# Reading a nanobody interface with an SRPBCC protein

The starting design is a nanobody (VHH) that sits against an SRPBCC domain-containing protein from an unclassified Microbacterium, mainly through its CDR1 and CDR2 loops.

Target sequence: MADNVARADIDVEASPEKVWDIITTHASDVNFGAAVESDWTPGSPIVWRGEWNGKSFEDRGEIIEVERPRRLVLTHYSPMSGAEDTPENRHRLTYELSERDSGTHIEFTQDGNASESARAESEKNWRQHLAAVKEQAES

Starting design: QVQLVESGGGLVQPGGRLRLSCAASGFTLQPFAYQWYRQSPGTERELVAAIRQLFIIYDYGDSVKGRFTISRDNAKTTVYLEMNSLKPEDTATYYCSATYRGRDYWGRGTQVTVSS

Structure prediction before any mutation:
């Protein structure tokens, strides 16, 4: 369990500012159908809400760093994990946006995966998240 | 159109194994979750296995824990249910399901019969 960090990256043919707005202001459009709510201010909460199996769920976290349009760091916890909500049990999510020739490169990480299998599955899903960001930014 | 197509069902002896497949198509993005449910005549549909894909979480029905495993291929177009140590009580129609943009989608089911 020494390496439990999920990593994904993508190139997007849109400005870093546009990509940033997709990730933040329009987050609900690119997060697997979950409603995402935050004022995107360091120290403020972020919440992911939806329904699964006829019951509502609410995952939560905190915004840690916001350097628009370059760097976003936040945390995540789900009550459905079965773990207590402590800082040690939260995932840390990091977006890094950098300018490339015709657009933006996004690097994304999520730590705190419980196993290598969970890490690998998380990587697949974050690649899809980034693909959704790309599709929306380029449309 | 979103489509889920199950396969891999059949007749198997007690103690045997089967692997069900669900070919998923028509999703432009990954669903929030995939599930396998089962139903016998005259009963309500019950959850067998699920994978939530926003921050990966697994869920299994109590009667199948340790015997059944849900998984996906690396191309993410096929969902599997690996069934080991099958019992007559596992006889049912098995349905693949996906939760996508707040809606549940269902396949037509595949029959599993565990009998001597």
């Amino acid at each position: 369990m020494a390496d439990n960090v999920a990593r994904a990256d993508i190139d997007v043919e849109a400005s870093p500012e546009k990509v940033w707005d997709i990730i933040t202001t329009h987050a609900s459009d690119v997060n697997f159908g979950a409603a995402v709510e935050s004022d995107w201010t360091p120290g403020s909460p972020i919440v992911w809400r939806g329904e699964w199996n006829g019951k509502s769920f609410e995952d939560r976290g905190e915004i840690i760093e916001v350097e628009r349009p370059r760097r976003l760091v936040l945390t995540h916890y789900s009550p459905m994990s079965g773990a207590e909500d402590t800082p040690e049990n939260r995932h840390r999510l990091t977006y890094e946006l950098s300018e490339r020739d015709s657009g933006t490169h996004i690097e994304f990480t999520q730590d705190g995966n419980a196993s290598e299998s969970a890490r690998a599955e998380s990587e697949k899903n974050w690649r899809q998240h980034l693909a959704a960001v790309k599709e929306q930014a380029e449309s | 159109q979103v489509q889920l197509v199950e396969s891999g069902g059949g007749l198997v002896q007690p103690g045997g194994r089967l692997r069900l497949s669900c070919a998923a198509s028509g999703f432009t993005l990954q669903p929030f979750a995939y599930q396998w449910y089962r139903q016998s005549p005259g009963t309500e549909r019950e959850l067998v296995a699920a994978i939530r894909q926003l921050f990966i979480i697994y869920d299994y029905g109590d009667s199948v824990k340790g015997r059944f495993t849900i998984s996906r291929d690396n191309a993410k177009t096929t969902v599997y249910l690996e069934m080991n140590s099958l019992k007559p009580e596992d006889t049912a129609t098995y349905y693949c399901s996906a939760t996508y943009r707040g809606r549940d989608y269902w396949g037509r089911g595949t029959q599993v019969t565990v009998s001597s």

Residues are numbered sequentially along each chain, not by an antibody scheme. In CDR2, binder Phe55 nestles among target Trp48, His76, Leu93 and Trp126, while binder Arg52 forms a salt bridge with target Asp59. In CDR1, binder Phe32 meets the target's own Phe32, Trp52 and Phe57. All structures and binding outcomes here are computed predictions, and none comes from an experiment.

## 1. I56V + I57L

What follows when two neighboring CDR2 isoleucines become valine and leucine?

The candidate is predicted to bind about as well as the start, which remains the working design. Binder Val56 still rests on target Glu121 and adds Ser122, while binder Leu57 keeps target Met80 and adds Ser81. These positions seem to accept similar aliphatic side chains, and the extra contacts bring no evident benefit.

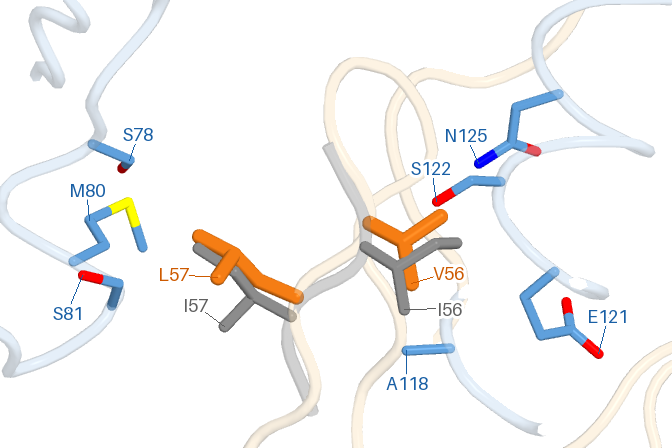
I56V + I57L near target Met80, Ser81, Glu121 and Ser122, with old side chains gray, new ones orange and target residues blue. In every panel, a dashed line is a polar contact in that particular model; a bond that most other predictions lack is treated as absent in the text.

## 2. L29R + A33S

How does CDR1 fare with arginine at 29 and serine at 33?

This pair is predicted to bind better and enters the working design. Binder Leu29 only grazed target Glu135. Arginine forms a salt bridge with it, lies against target Ala132, and hydrogen bonds to target Gln136 and the Asp29 backbone. A long, positive hydrogen-bond donor plausibly suits this acidic patch. Binder Ser33 and Gln35 also gain hydrogen bonds to target Trp52, so either mutation may contribute.

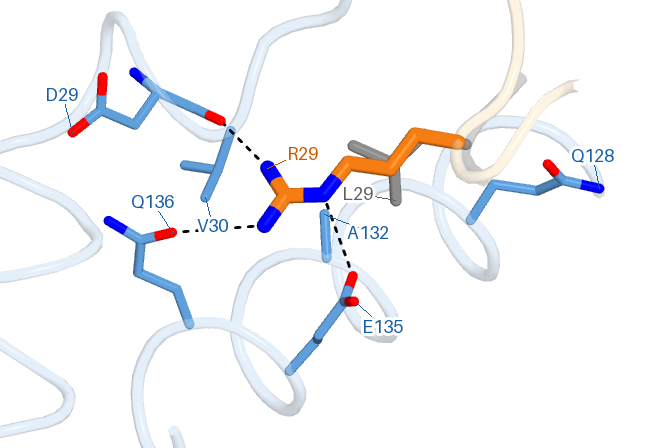
L29R beside target Asp29, Ala132, Glu135 and Gln136.

## 3. R52N + F55G

What happens when CDR2 takes asparagine at 52 and glycine at 55?

Predicted binding is far worse, and neither mutation is kept. Binder Arg52 had paired with target Asp59 and leaned on Trp52, while binder Phe55 occupied the largely aromatic pocket around target Trp48. The candidate cannot be placed reliably on the target, so its contacts are unknown. Removing both a charge and a ring is a likely cause.

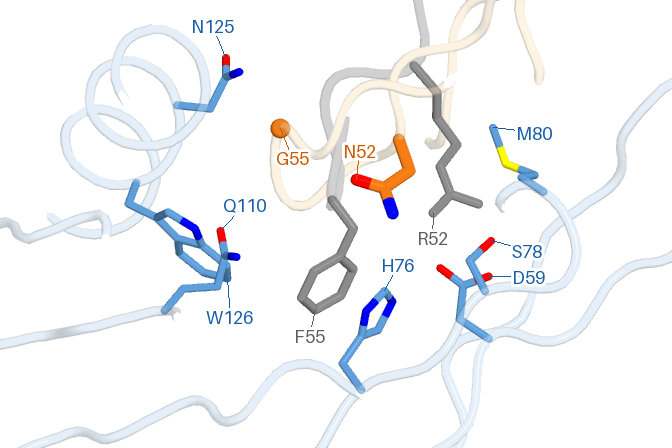
R52N + F55G with target Asp59, His76 and Trp126.

## 4. F32Y + L54F

What is the effect of tyrosine at CDR1 position 32 and phenylalanine at CDR2 position 54?

The candidate is predicted to bind far worse and is set aside. Binder Tyr32 keeps target Phe32 and Phe57 but loses Trp52. Binder Phe54 retains target Phe32 and Trp48, exchanging Phe57 for Asn31 and Trp126. The added hydroxyl or the bulkier residue at 54 may fit this aromatic surface poorly, though their effects cannot be separated.

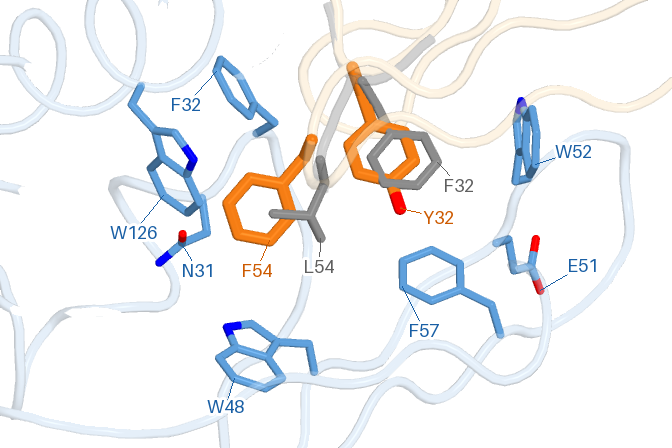
F32Y + L54F among target Phe32, Trp48, Trp52 and Phe57.

## 5. I51M + R52F

How do methionine at 51 and phenylalanine at 52 serve CDR2?

Together they are predicted to bind worse, so the working design stands. Binder position 51 gives up only a faint touch on target Trp52. Binder Phe52 lies against target Trp52 and Met80 but cannot form the salt bridge to Asp59, and binder Phe32 and Ser33 lose their hold on target Trp52. A ring appears to be an incomplete substitute for arginine.

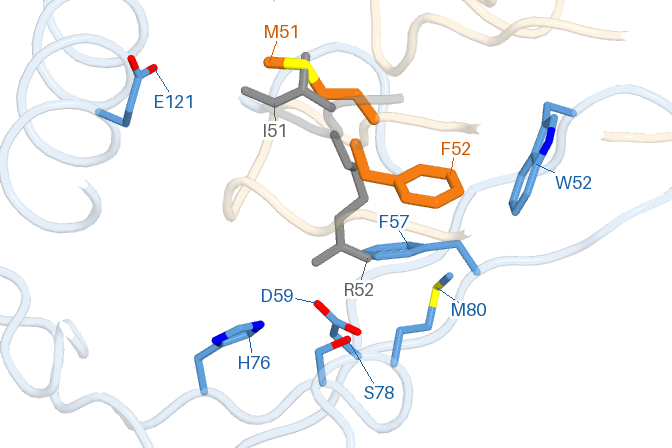
I51M + R52F near target Trp52, Asp59 and Met80.

## 6. R29K + I57L

What comes of lysine at CDR1 position 29 with leucine at CDR2 position 57?

Predicted binding is essentially unchanged, and the mutations are not carried forward. Binder Lys29 preserves the hydrogen bonds to target Gln136 and the Asp29 backbone, but not the Glu135 salt bridge or Ala132 contact, suggesting that those two are dispensable. Binder Leu57 adds target Trp52 to Met80 and Ser81.

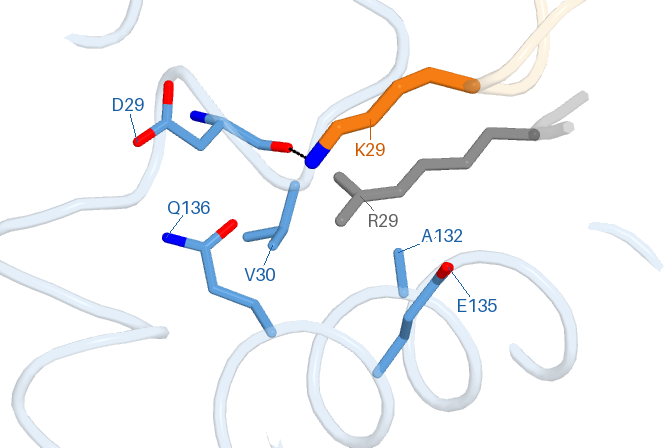
R29K beside target Asp29, Glu135 and Gln136.

## 7. F32L + Y58F

Where does the design stand with leucine at CDR1 position 32 and phenylalanine at CDR2 position 58?

It is predicted to bind better and becomes the working design. Binder Leu32 leaves target Trp52, stays against Phe32 and Phe57, and gains a backbone-to-backbone hydrogen bond with target Phe32. Binder Arg52 also reaches target Phe57. The smaller leucine may let the loop settle closer. Binder position 58 only skims target Glu121 before and after, but a contribution from it cannot be excluded.

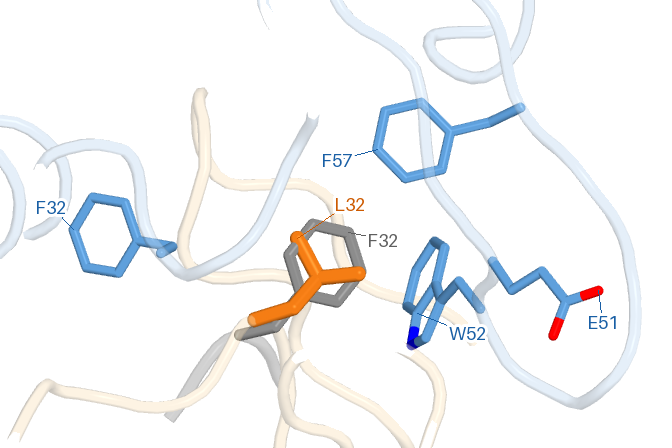
F32L with target Phe32, Trp52 and Phe57.

## 8. Y34F + I56G

What do phenylalanine at CDR1 position 34 and glycine at CDR2 position 56 do?

The candidate is predicted to bind about equally well, leaving the working design in place. Binder position 34 has no lasting target contact in either form. Binder Ile56 lay against target Glu121 and Asn125, whereas glycine merely brushes Asn125. Binder Leu32 loses its backbone hydrogen bond, while binder Ile51 picks up target Glu121, perhaps compensating. The side chain at 56 appears to matter little.

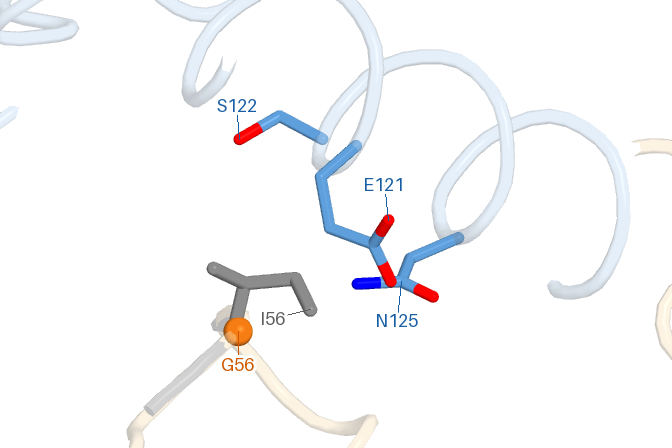
I56G near target Glu121, Ser122 and Asn125.

## 9. F55L + R101T

How does the nanobody respond to leucine at CDR2 position 55 and threonine at CDR3 position 101?

Worse binding is predicted, and both mutations are dropped. Binder Leu55 keeps target His76 but trades Trp48, Leu93 and Trp126 for Tyr77, His91 and Gln110. Binder Thr101 loses arginine's salt bridge to target Asp29, and backbone hydrogen bonds at binder Leu32 and Gln53 disappear. The pocket may prefer a ring, although the lost charge could also matter.

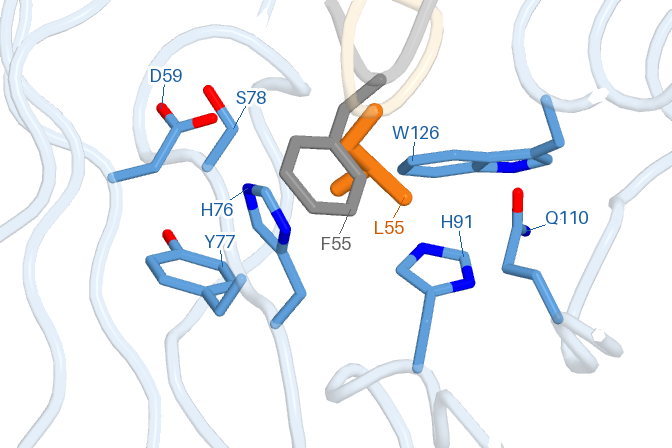
F55L among target His76, Tyr77, His91, Gln110 and Trp126.

## 10. T28K + Q53W

What results from lysine at CDR1 position 28 and tryptophan at CDR2 position 53?

This candidate is predicted to bind worse and is not kept. Binder Lys28 loses threonine's marginal touch on target Glu135. Binder Trp53 retains the target Phe32 contact and the backbone hydrogen bond to Asn125, and now presses against Asn125 too. Binder Gln30 and Ile56 lose contacts while binder Arg52 and Asp59 gain hydrogen bonds, so the contacts offer no clear explanation.

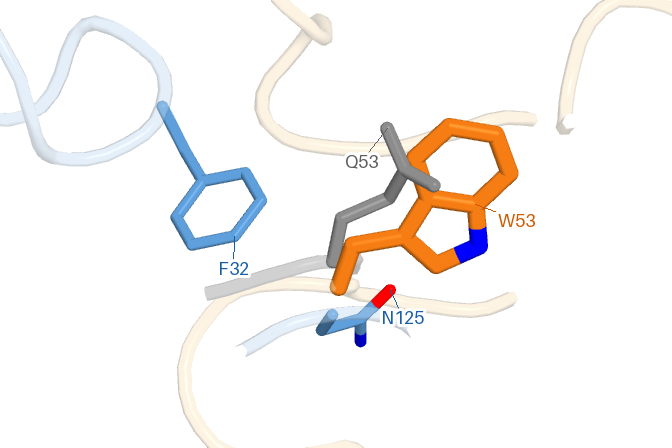
Q53W beside target Phe32 and Asn125.

## 11. A50Q + L54F

What if CDR2 carries glutamine at 50 and phenylalanine at 54?

The prediction is far worse binding, so the working design stays. Binder Gln50 remains on target Trp52 and adds a hydrogen bond to Asn53. Binder Phe54 gains target Asn31 and Ala34 but loses Phe57, and binder Arg29 lets go of target Ala132, Glu135 and Gln136. Both candidates containing L54F fare badly, suggesting that the ring is too bulky here, though neither tests it alone.

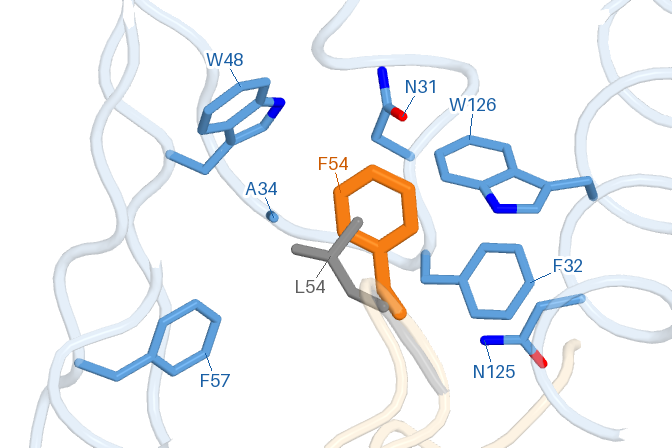
L54F with target Asn31, Phe32, Ala34, Trp48 and Phe57.

## 12. R29H + F58N

How do histidine at CDR1 position 29 and asparagine at CDR2 position 58 compare with the working design?

They are predicted to bind worse and are left behind. Binder His29 only grazes target Glu135, losing even the hydrogen bonds that lysine preserved. Histidine is shorter and mostly uncharged, so it probably cannot span this patch. Binder Asn58 also loses a faint contact with target Glu121 and may share the cost.

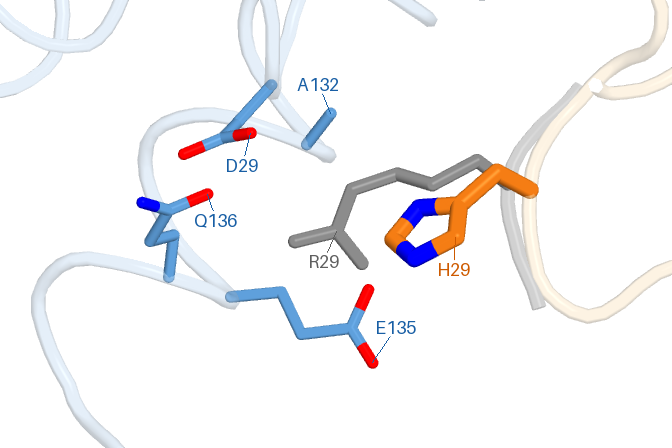
R29H near target Asp29, Ala132, Glu135 and Gln136.

## 13. R52N + I57L

What does asparagine at 52 bring to CDR2 when paired with leucine at 57?

The pair is predicted to bind far worse and is discarded. No dependable binding arrangement emerges, so new contacts cannot be described. Because I57L was tolerated in candidates 1 and 6, suspicion falls on R52N. Short, neutral asparagine is unlikely to replace arginine's salt bridge to target Asp59 or its reach across target Trp52 and Phe57.

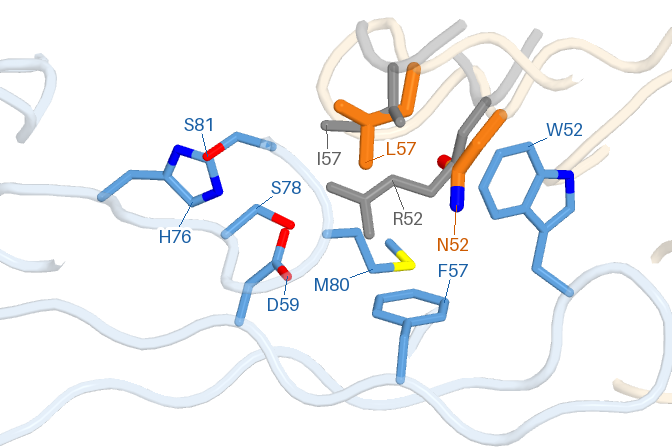
R52N + I57L with target Trp52, Phe57, Asp59 and Met80.

## 14. P31A + I51V

What follows from alanine at CDR1 position 31 and valine at CDR2 position 51?

Predicted binding stays about level, and the working design is retained. Both positions are peripheral: before and after, binder residue 31 just brushes target Phe32, and binder residue 51 target Trp52. Binder Arg29 loses target Ala132 and Gln136, and binder Gln53 its backbone hydrogen bond to target Asn125, so not every modelled contact seems essential.

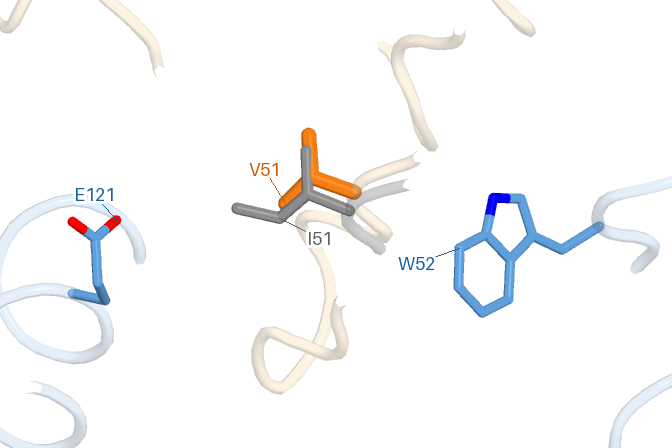
I51V near target Trp52 and Glu121.

## 15. A50F + L54I

How does CDR2 fare with phenylalanine at 50 and isoleucine at 54?

This candidate is predicted to bind better, and both mutations join the working design. Where binder Ala50 touched only target Trp52, phenylalanine spans Trp52 and Met80, plausibly covering more hydrophobic surface. Binder Ile54 keeps target Phe32, Trp48 and Phe57 and adds Asn31 without added bulk. Binder Arg52 leaves target Trp52 and gains a hydrogen bond to Ser78. The credit belongs to the pair.

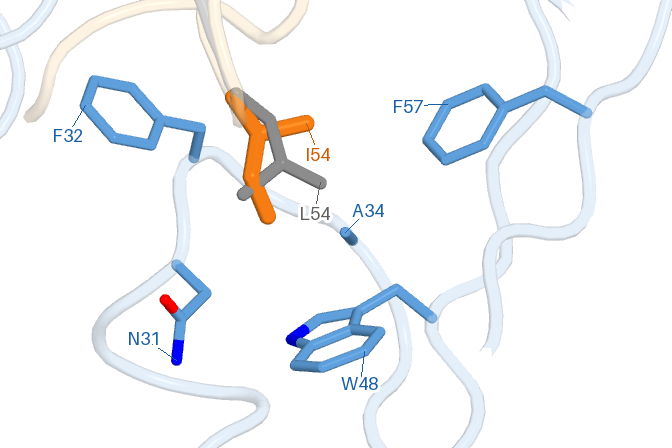
L54I among target Asn31, Phe32, Trp48 and Phe57.

## 16. R52F + Q53W

What happens with adjacent aromatics in CDR2, phenylalanine at 52 and tryptophan at 53?

Binding is predicted to be far worse, and neither is adopted. Binder Arg52 had engaged target Phe57, Asp59, Ser78 and Met80, and binder Gln53 target Phe32 and Asn125. The candidate's placement is too uncertain to read, but the lost charge and added bulk are plausible causes.

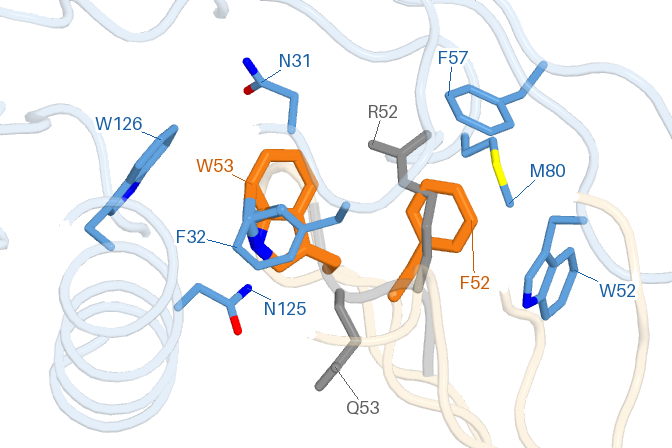
R52F + Q53W with target Phe32, Phe57, Met80 and Asn125.

## What this target wants from a binder

The best design overall is candidate 15, carrying L29R + F32L + A33S + A50F + L54I + Y58F. It is predicted to bind far better than the start, with a confidently modelled interface.

Final design: QVQLVESGGGLVQPGGRLRLSCAASGFTRQPLSYQWYRQSPGTERELVAFIRQIFIIFDYGDSVKGRFTISRDNAKTTVYLEMNSLKPEDTATYYCSATYRGRDYWGRGTQVTVSS

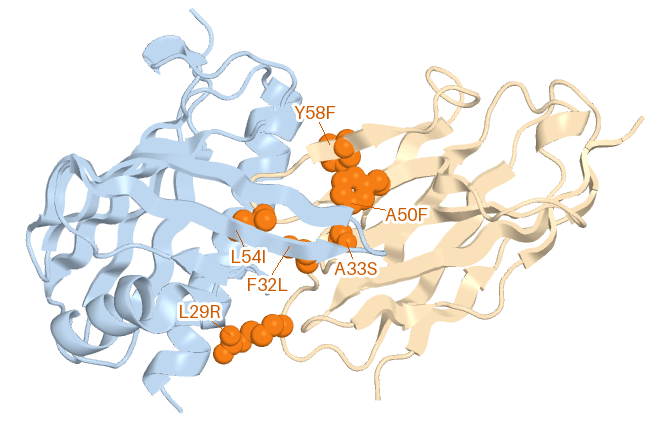
The whole final complex, with the target pale blue, the binder pale orange and side chains that differ from the start as orange spheres.

The predictions favor a hydrophobic CDR2 surface built around a charged anchor, binder Arg52, which pairs with target Asp59. Around it, they favor binder Phe55 in the pocket lined by target Trp48 and Trp126, binder Phe50 across target Trp52 and Met80, and isoleucine or leucine at binder position 54. In CDR1, they favor leucine at 32 against target Phe32 and Phe57, and a long, positive arginine or lysine at 29 reaching toward target Asp29 and Gln136.

Binder positions 31, 34, 51, 56 and 57 tolerate conservative changes. The predictions argue against replacing binder Arg52, shrinking binder Phe55, or giving the binder phenylalanine at 54, tryptophan at 53 or histidine at 29. Because the mutations come in pairs, each single-position preference remains an inference, best supported where it recurs, as at 52 and 54.